# Single and combined swaps in a nanobody against a BLUF domain

## The starting design and how it sits

The target was a BLUF domain-containing protein from Flavobacteriaceae; BLUF domains bind a flavin and sense blue light. No value for binding reported here was measured: structures and outcomes alike came out of a model.

Target sequence: MIFQLTYRSKAVETINSKDLDNILQTARAVNSSLNITGCLVFFNNLFFQLLEGDQNSVTSLFSAIKTDHRHTNVELLVQEPTEDRLFPNWGMAYYPVNDKEVGKPEFEQFKRNLILLSDFSEAKTITEIRFWNEVKKKVLGF

The binder was a nanobody, numbered sequentially along the chain.

Starting design: QVQLQESGGGLVQAGGSLRLSCAASGNPDLFIYMGWYRQAPGKEREFVAAIFYNGIIAYADSVKGRFTISRDNAKNTVYLQMNSLKPEDTAVYYCASNLGQYWGQGTQVTVSS

Modelled complex:
């Protein structure tokens, strides 16, 4: 039995690429050790994450995430048990975008890649569908 | 203000043991989990072990069975018992709180052959 949750949050105004690299490396290492998988999307100072794994491990990790001062307004959107993982191999998708870079080809490629990933994922649970809907709404403008 | 102070590093022969300590002070919400990372010369910093305040523990594969992490919540202190040390364990060991928000200054562990 896999436990899933999805949340969104707002990064602090002072967040920088070193903070993001630190978050990614720490999350990858700890999550791998606890057999937690998921996807983290960062765009325009917003974090969106889906976490999946053992319920005690996922819940404990989320408690630490809620107190992380590198973001605020942490909002748990959905949580539920499921039979299968959406991201059996860790998915990390982020683009540390300065607002002044809107319109650049690499930024448009990032958006296209997110659309393709969401379209080809086989999201089935309320948690998985909500995660992609939040990403589409806040990142892609839908 | 969060402060993390490591101690217990040193020089030890292969097969030996060391116990590292990390004393933490500051906002207790920032110690929901605490962990150890290490960095050898010329290598990236790598995860070693972490412990949540509720007792959930994670280990890197390279240290499972040899290292034991524990915590004393009353003292806000985390311990890393390192047994069966190998030269590959030589590194600066860093204590970190909550997903790497805060780091200690590090303590050197040197394992001689």
């Amino acid at each position: 039995m896999i436990f899933q949750l999805t949340y969104r949050s707002k990064a602090v105004e002072t967040i920088n690429s070193k903070d993001l690299d630190n978050i990614l490396q720490t999350a990858r290492a700890v999550n791998s050790s606890l057999n937690i998988t998921g996807c983290l999307v960062f765009f325009n100072n917003l974090f969106f994450q889906l976490l999946e794994g053992d319920q005690n491990s996922v819940t404990s990790l989320f408690s630490a995430i809620k107190t992380d001062h590198r973001h605020t307004n942490v909002e748990l959107l959905v949580q539920e048990p499921t039979e299968d993982r959406l991201f059996p191999n860790w998915g990390m998708a982020y683009y540390p975008v300065n607002d002044k870079e809107v319109g650049k080809p690499e930024f448009e490629q990032f958006k296209r890649n997110l659309i393709l990933l969401s379209d080809f994922s086989e999201a089935k649970t309320i948690t998985e569908i909500r995660f992609w809907n939040e990403v589409k709404k806040k990142v892609l403008g839908f | 203000q969060v402060q993390l102070q490591e101690s217990g590093g040193g020089l030890v022969q292969a097969g030996g043991s060391l116990r590292l300590s990390c004393a933490a002070s500051g906002n207790p919400d920032l110690f929901i989990y605490m962990g150890w990372y290490r960095q050898a010369p010329g290598k990236e910093r790598e995860f070693v072990a972490a412990i949540f305040y509720n007792g959930i523990i994670a280990y890197a594969d390279s240290v499972k069975g040899r290292f034991t992490i524990s915590r004393d919540n009353a003292k806000n202190t985390v311990y890393l018992q390192m047994n069966s040390l190998k030269p590959e364990d030589t590194a600066v060991y860093y204590c970190a709180s909550n997903l790497g928000q805060y780091w200690g200054q590090g303590t050197q562990v040197t394992v001689s052959s």

The starting design was modelled against two target helices, contributing residues from N22 to L34 and from N56 to T67, and the loop that follows, D68 to R70. From CDR1, I32 lay against S63 and A64, Y33 against V30, and the backbone of D29 hydrogen-bonded to T67. From CDR2, F52 was buried among L34, S60 and L61, N54 hydrogen-bonded to S60, I56 met N56, A58 met L34, and the backbone of Y59 bonded to S33. Framework residue F47 touched A29 and V30. From CDR3, L99 sat among T26, L61 and I65, while N98, Q101 and Y102 made polar contacts with T67 and H69.

## I56R

The effect of I56R on binding was predicted to be neutral. In CDR2, I56 had rested on the target's N56. The model placed the variant differently on the target, with R56 against F120 and in a salt bridge with E122. Opposite charges plausibly favored that pairing, but it belonged to another pose and says little about the original site. The starting design remained the running best.

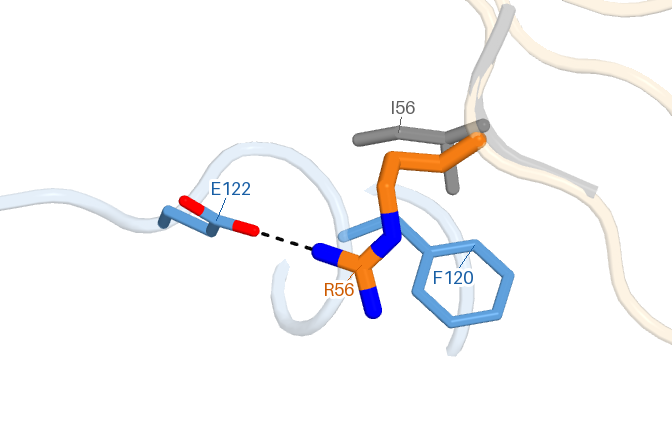
Close-up of I56R, with the old binder laid onto the new pose and target residues F120 and E122 drawn. Here and below, any dashes link polar atoms that lie close in one sampled model; the discussion ignores those that don't recur across predictions.

## G100I

With G100I in place, the target was predicted to be engaged worse than by the running best. G100, in CDR3, had only grazed the target's N22, T26 and R70, and I100 was given no reliable placement there. A likely reason is that isoleucine brings greasy bulk close to a charged arginine without offering it a polar partner. The swap was dropped.

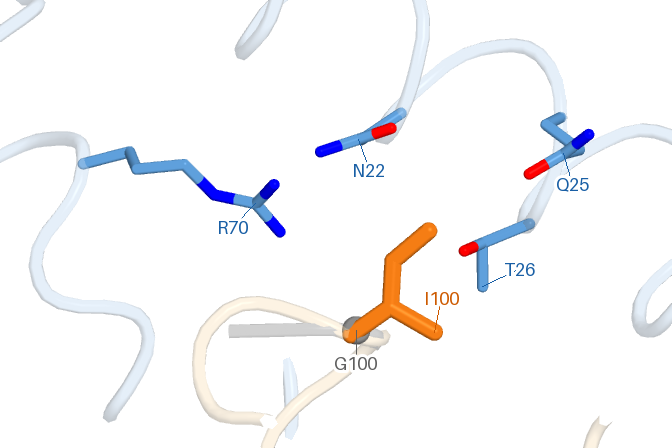
Close-up of G100I, with target residues N22, Q25, T26 and R70 drawn.

## I32A

When I32A was applied, binding was expected to hold at about the same strength. I32, in CDR1, had lain against S63 and A64 of the target; the shorter A32 kept no steady contact with either. Elsewhere, the side chain of N98 gained a hydrogen bond to the backbone of T67, which may have offset the loss. The running best stayed as it was.

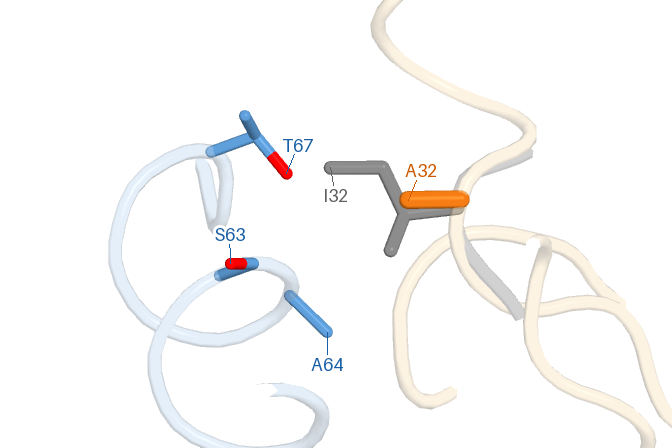
Close-up of I32A, with target residues S63, A64 and T67 drawn.

## I32G/Y33R/I56L/L99P

If I32G/Y33R/I56L/L99P was introduced, the predicted verdict for binding was impairment. The swaps touched all three loops: I32 had met S63 and A64, Y33 had met V30, I56 had met N56, and L99 had sat among T26, L61 and I65 with a backbone hydrogen bond to R70. None of the four replacements was placed reliably. Much hydrophobic surface was removed at once, a plausible cause, but the round cannot say which swap did the harm. None was kept.

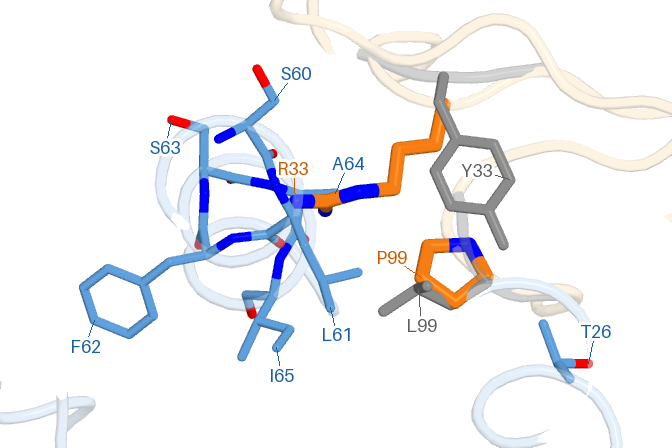
Close-up of L99P and Y33R, with the variant laid onto the earlier design's pose and target residues T26, S60, L61, F62, S63, A64 and I65 drawn.

## Y59W

The effect of Y59W on binding was predicted to be favorable. Position 59, at the end of CDR2, had bonded to the target's S33 through its backbone, and W59 kept that same bond. The listed contacts therefore do not explain the gain. W59 was carried forward in the new running best.

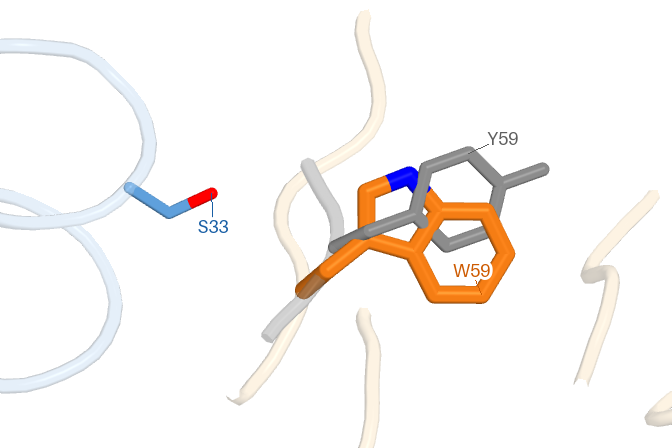
Close-up of Y59W, with target residue S33 drawn.

## F52R

With F52R in place, the target was predicted to be engaged far worse than by the running best. F52, in CDR2, had been packed against L34, S60 and L61 of the target, and R52 found no dependable position. Putting a positive charge where an aromatic ring had met leucines probably carried a heavy cost. F52 was retained.

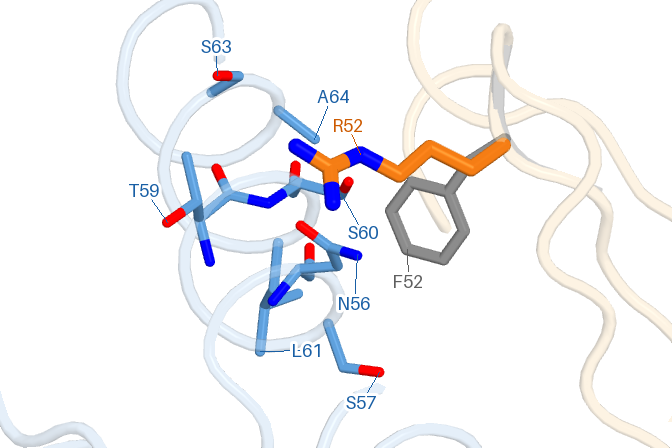
Close-up of F52R, with the variant laid onto the earlier design's pose and target residues N56, S57, T59, S60, L61, S63 and A64 drawn.

## A58W

When A58W was applied, binding was expected to weaken greatly. A58, in CDR2, had fitted against the target's V30 and L34, whereas the model could not settle W58. Tryptophan is hydrophobic, as alanine is, so size is the likelier problem: there may be little room here. A58 was retained.

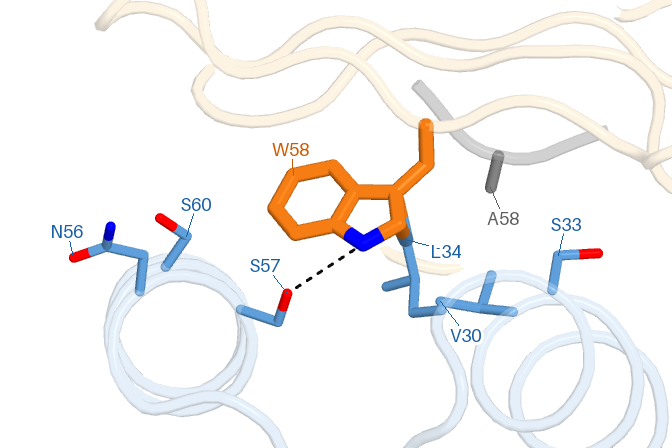
Close-up of A58W, with target residues V30, S33, L34, N56, S57 and S60 drawn.

## N54D

If N54D was introduced, the predicted verdict for binding was no real change. N54, in CDR2, had hydrogen-bonded to the target's S60, and D54 did the same. The two side chains are close in size and both can hydrogen-bond, which probably accounts for the parity, although Q101 lost its contact with D68. The running best was unchanged.

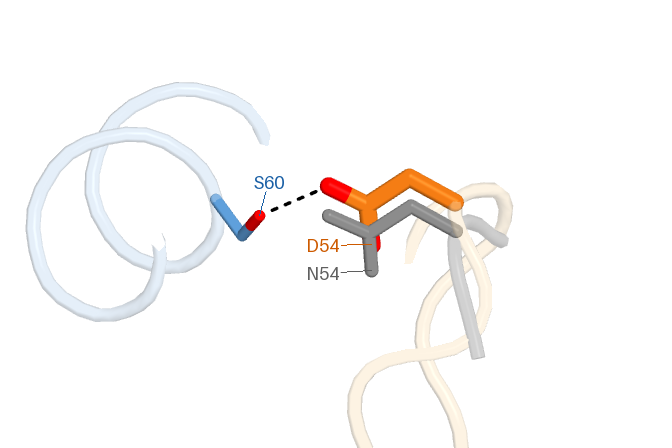
Close-up of N54D, with target residue S60 drawn.

## I32F

The effect of I32F on binding was predicted to be detrimental. The running best still had I32 against S63 and A64 of the target, and F32 was not placed with any certainty. Since the smaller A32 had been tolerated, the added bulk is the likelier fault. I32 stayed.

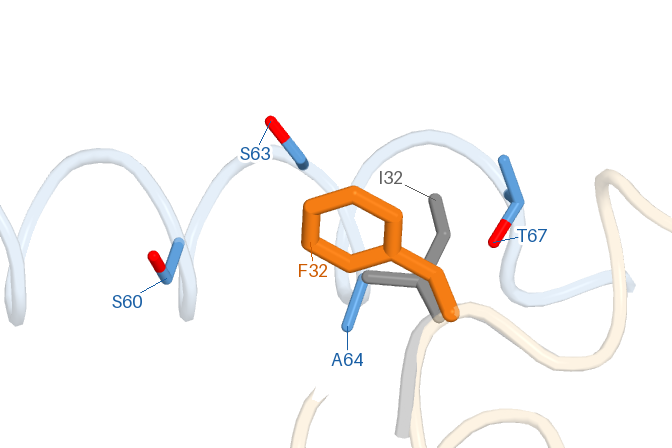
Close-up of I32F, with target residues S60, S63, A64 and T67 drawn.

## I32N

With I32N in place, the target was predicted to be engaged better than by the running best. N32 only brushed S63 and A64, where I32 had pressed on them, and Y33 lost its contact with V30. The gain thus came despite thinner contacts. Asparagine's polarity may suit a place beside a serine, but this is tentative. N32 joined W59 in the new running best.

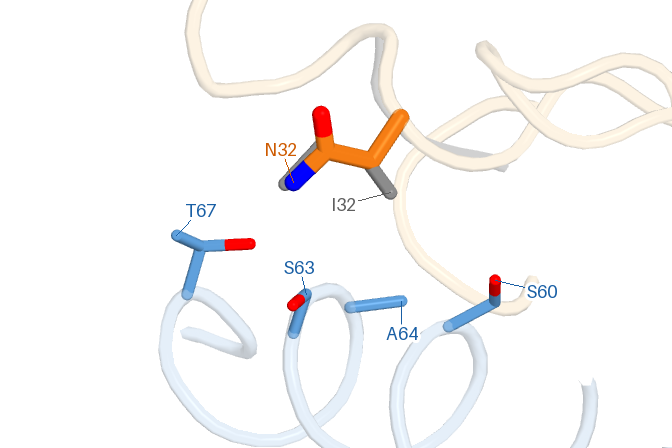
Close-up of I32N, with target residues S60, S63, A64 and T67 drawn.

## L99F

When L99F was applied, binding was expected to weaken. L99, in CDR3, now lay against the target's A64 and I65, with a backbone hydrogen bond to R70. F99 kept all of this and added T26 and L61, while Y33 regained V30. The contacts do not explain the loss; they point the other way. L99 was retained.

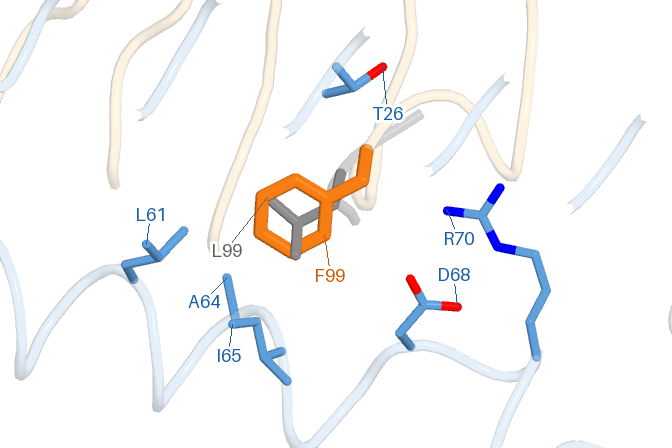
Close-up of L99F, with target residues T26, L61, A64, I65, D68 and R70 drawn.

## L99I

If L99I was introduced, the predicted verdict for binding was impairment. I99 held on to A64, I65 and the backbone bond to R70, and it added T26; Y33 again regained V30. Leucine and isoleucine are equal in size and equally greasy, so only side-chain shape differs, and the contacts leave the result unexplained. L99 stayed once more.

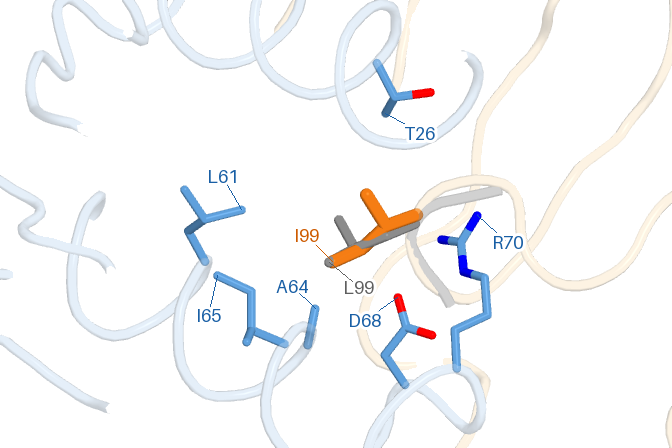
Close-up of L99I, with target residues T26, L61, A64, I65, D68 and R70 drawn.

## D29E/N54S/I57T/L99F

The effect of D29E/N54S/I57T/L99F on binding was predicted to be favorable. E29 grazed the target's T67 as D29 had, S54 kept the hydrogen bond to S60, and T57 still skimmed S33 and L34. F99 reached T26, L61, A64 and I65 but gave up the backbone bond to R70. N32 now rested on A64, and Y33 on V30. L99F had ranked worse alone, so its companions may have mattered, but no round separates them. All four swaps were carried forward.

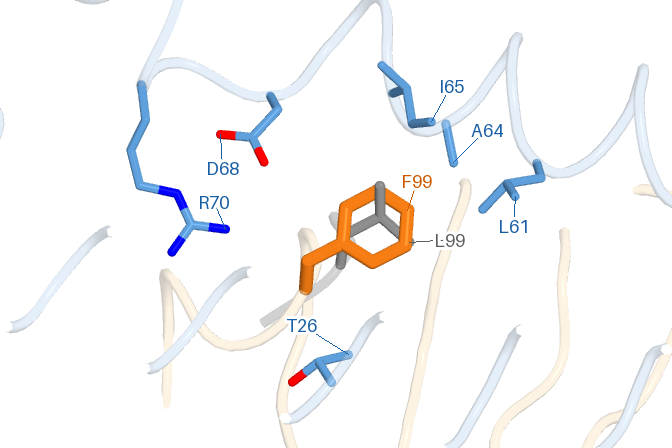
Close-up of L99F, with target residues T26, L61, A64, I65, D68 and R70 drawn.

## N98S

With N98S in place, the target was predicted to be engaged better than by the running best. N98, in CDR3, had skimmed the target from A64 to R70; the smaller S98 touched only D68 and R70, and lightly. Around it, E29 gained a hydrogen bond to H69, N32 one to S63, and the backbone of F99 one to N22. Q101 and Y102 lost their contacts with H69. The shorter side chain may have let its neighbors settle closer. S98 was carried forward.

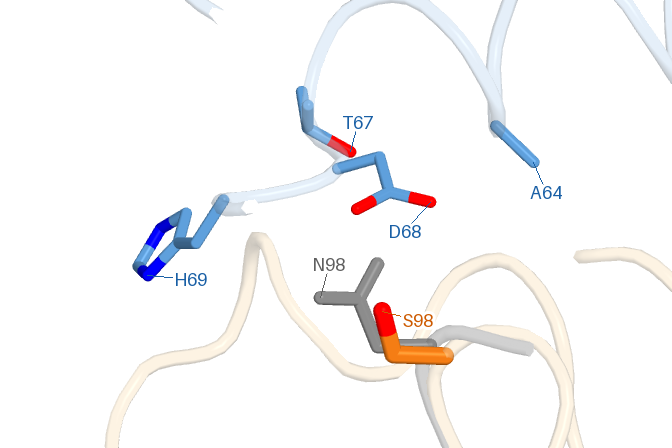
Close-up of N98S, with target residues A64, T67, D68 and H69 drawn.

## A58L

When A58L was applied, binding was expected to weaken greatly. L58 kept A58's contacts with V30 and L34 of the target and added S33. Meanwhile N32 lost its hydrogen bond to S63, and Y33 and F47 both lost V30. As with A58W, a larger side chain probably crowded a tight spot. A58 was retained.

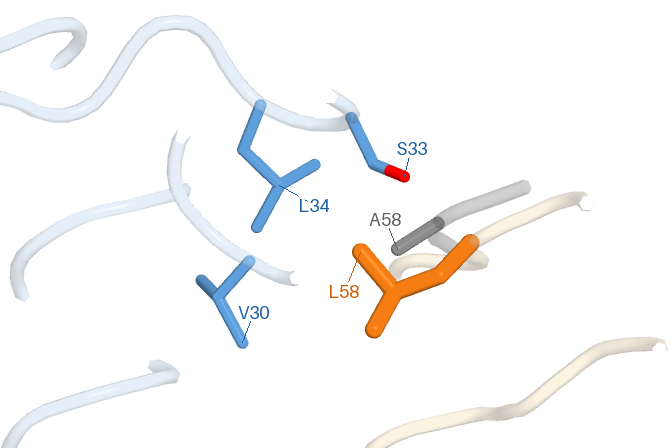
Close-up of A58L, with target residues V30, S33 and L34 drawn.

## G100D

If G100D was introduced, the predicted verdict for binding was no real change. G100 had only skimmed N22; D100 packed against it and formed a salt bridge with R70, as opposite charges can. Y102 also regained its hydrogen bond to H69. Against that, E29 lost its bond to H69, N32 its bond to S63, and F99 its backbone bond to N22, losses that may have cancelled the gain. G100 stayed.

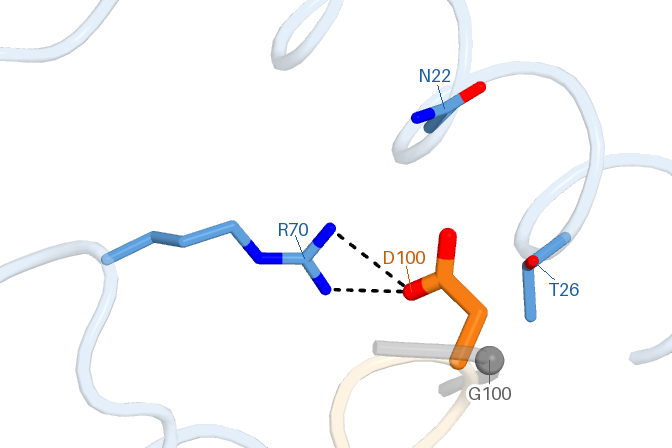
Close-up of G100D, with target residues N22, T26 and R70 drawn.

## S98Y

The effect of S98Y on binding was predicted to be strongly detrimental. Where S98 had grazed D68 and R70, Y98 spread over A27, V30, L61 and I65 of the target and made a backbone hydrogen bond to T26. Yet E29 lost its bonds to T67 and H69, and L30 its contact with H69. The bulky ring probably displaced CDR1. S98 was retained.

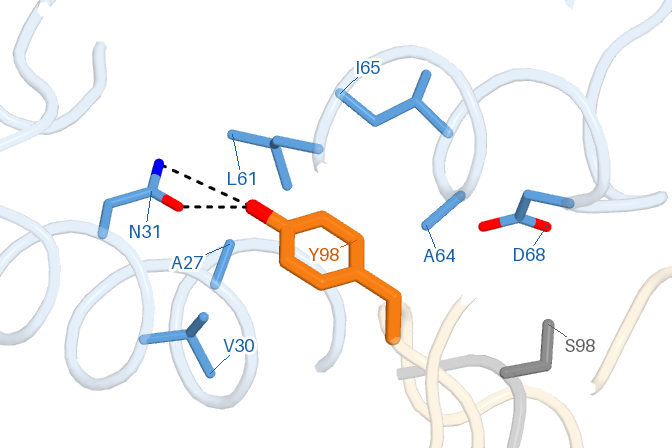
Close-up of S98Y, with target residues A27, V30, N31, L61, A64, I65 and D68 drawn.

## The final design

The overall best was the design reached with N98S. It differs from the start by D29E, I32N, N54S, I57T, Y59W, N98S and L99F, and was predicted to bind far better.

Final design: QVQLQESGGGLVQAGGSLRLSCAASGNPELFNYMGWYRQAPGKEREFVAAIFYSGITAWADSVKGRFTISRDNAKNTVYLQMNSLKPEDTAVYYCASSFGQYWGQGTQVTVSS

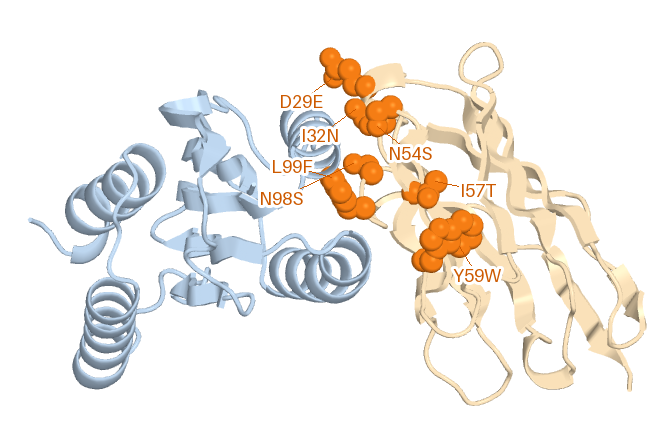
The whole final complex, with the target pale blue, the binder pale orange, and the side chains that differ from the start as orange spheres.

## What this target wants from a binder

The predictions favor a hydrophobic core from CDR2 against the target's two helices. Position 52 should keep its aromatic ring among V30, L34, S60 and L61, and a positive charge there is best avoided. Position 58 should stay as small as alanine, since both larger hydrophobic residues were predicted to be far worse. Tryptophan is favored at 59, for reasons the contacts do not show.

Around that core, small or polar side chains did well. At 32, asparagine was favored, alanine matched isoleucine, and phenylalanine was worse. At 98, serine was favored over asparagine, and tyrosine is one to avoid. At 54, asparagine, aspartate and serine all kept the bond to S60, though serine was tested only in company. At 100, glycine is a safe choice; aspartate matched it, and isoleucine did not.

Position 99 calls for a hydrophobic side chain, but which one seems to depend on its surroundings: phenylalanine lost alone and gained alongside D29E, N54S and I57T, whose separate effects remain unknown. The broader lesson is that added contacts did not guarantee a better prediction. S98Y and A58L both touched more of the target at the swapped position, while neighboring residues lost their hold.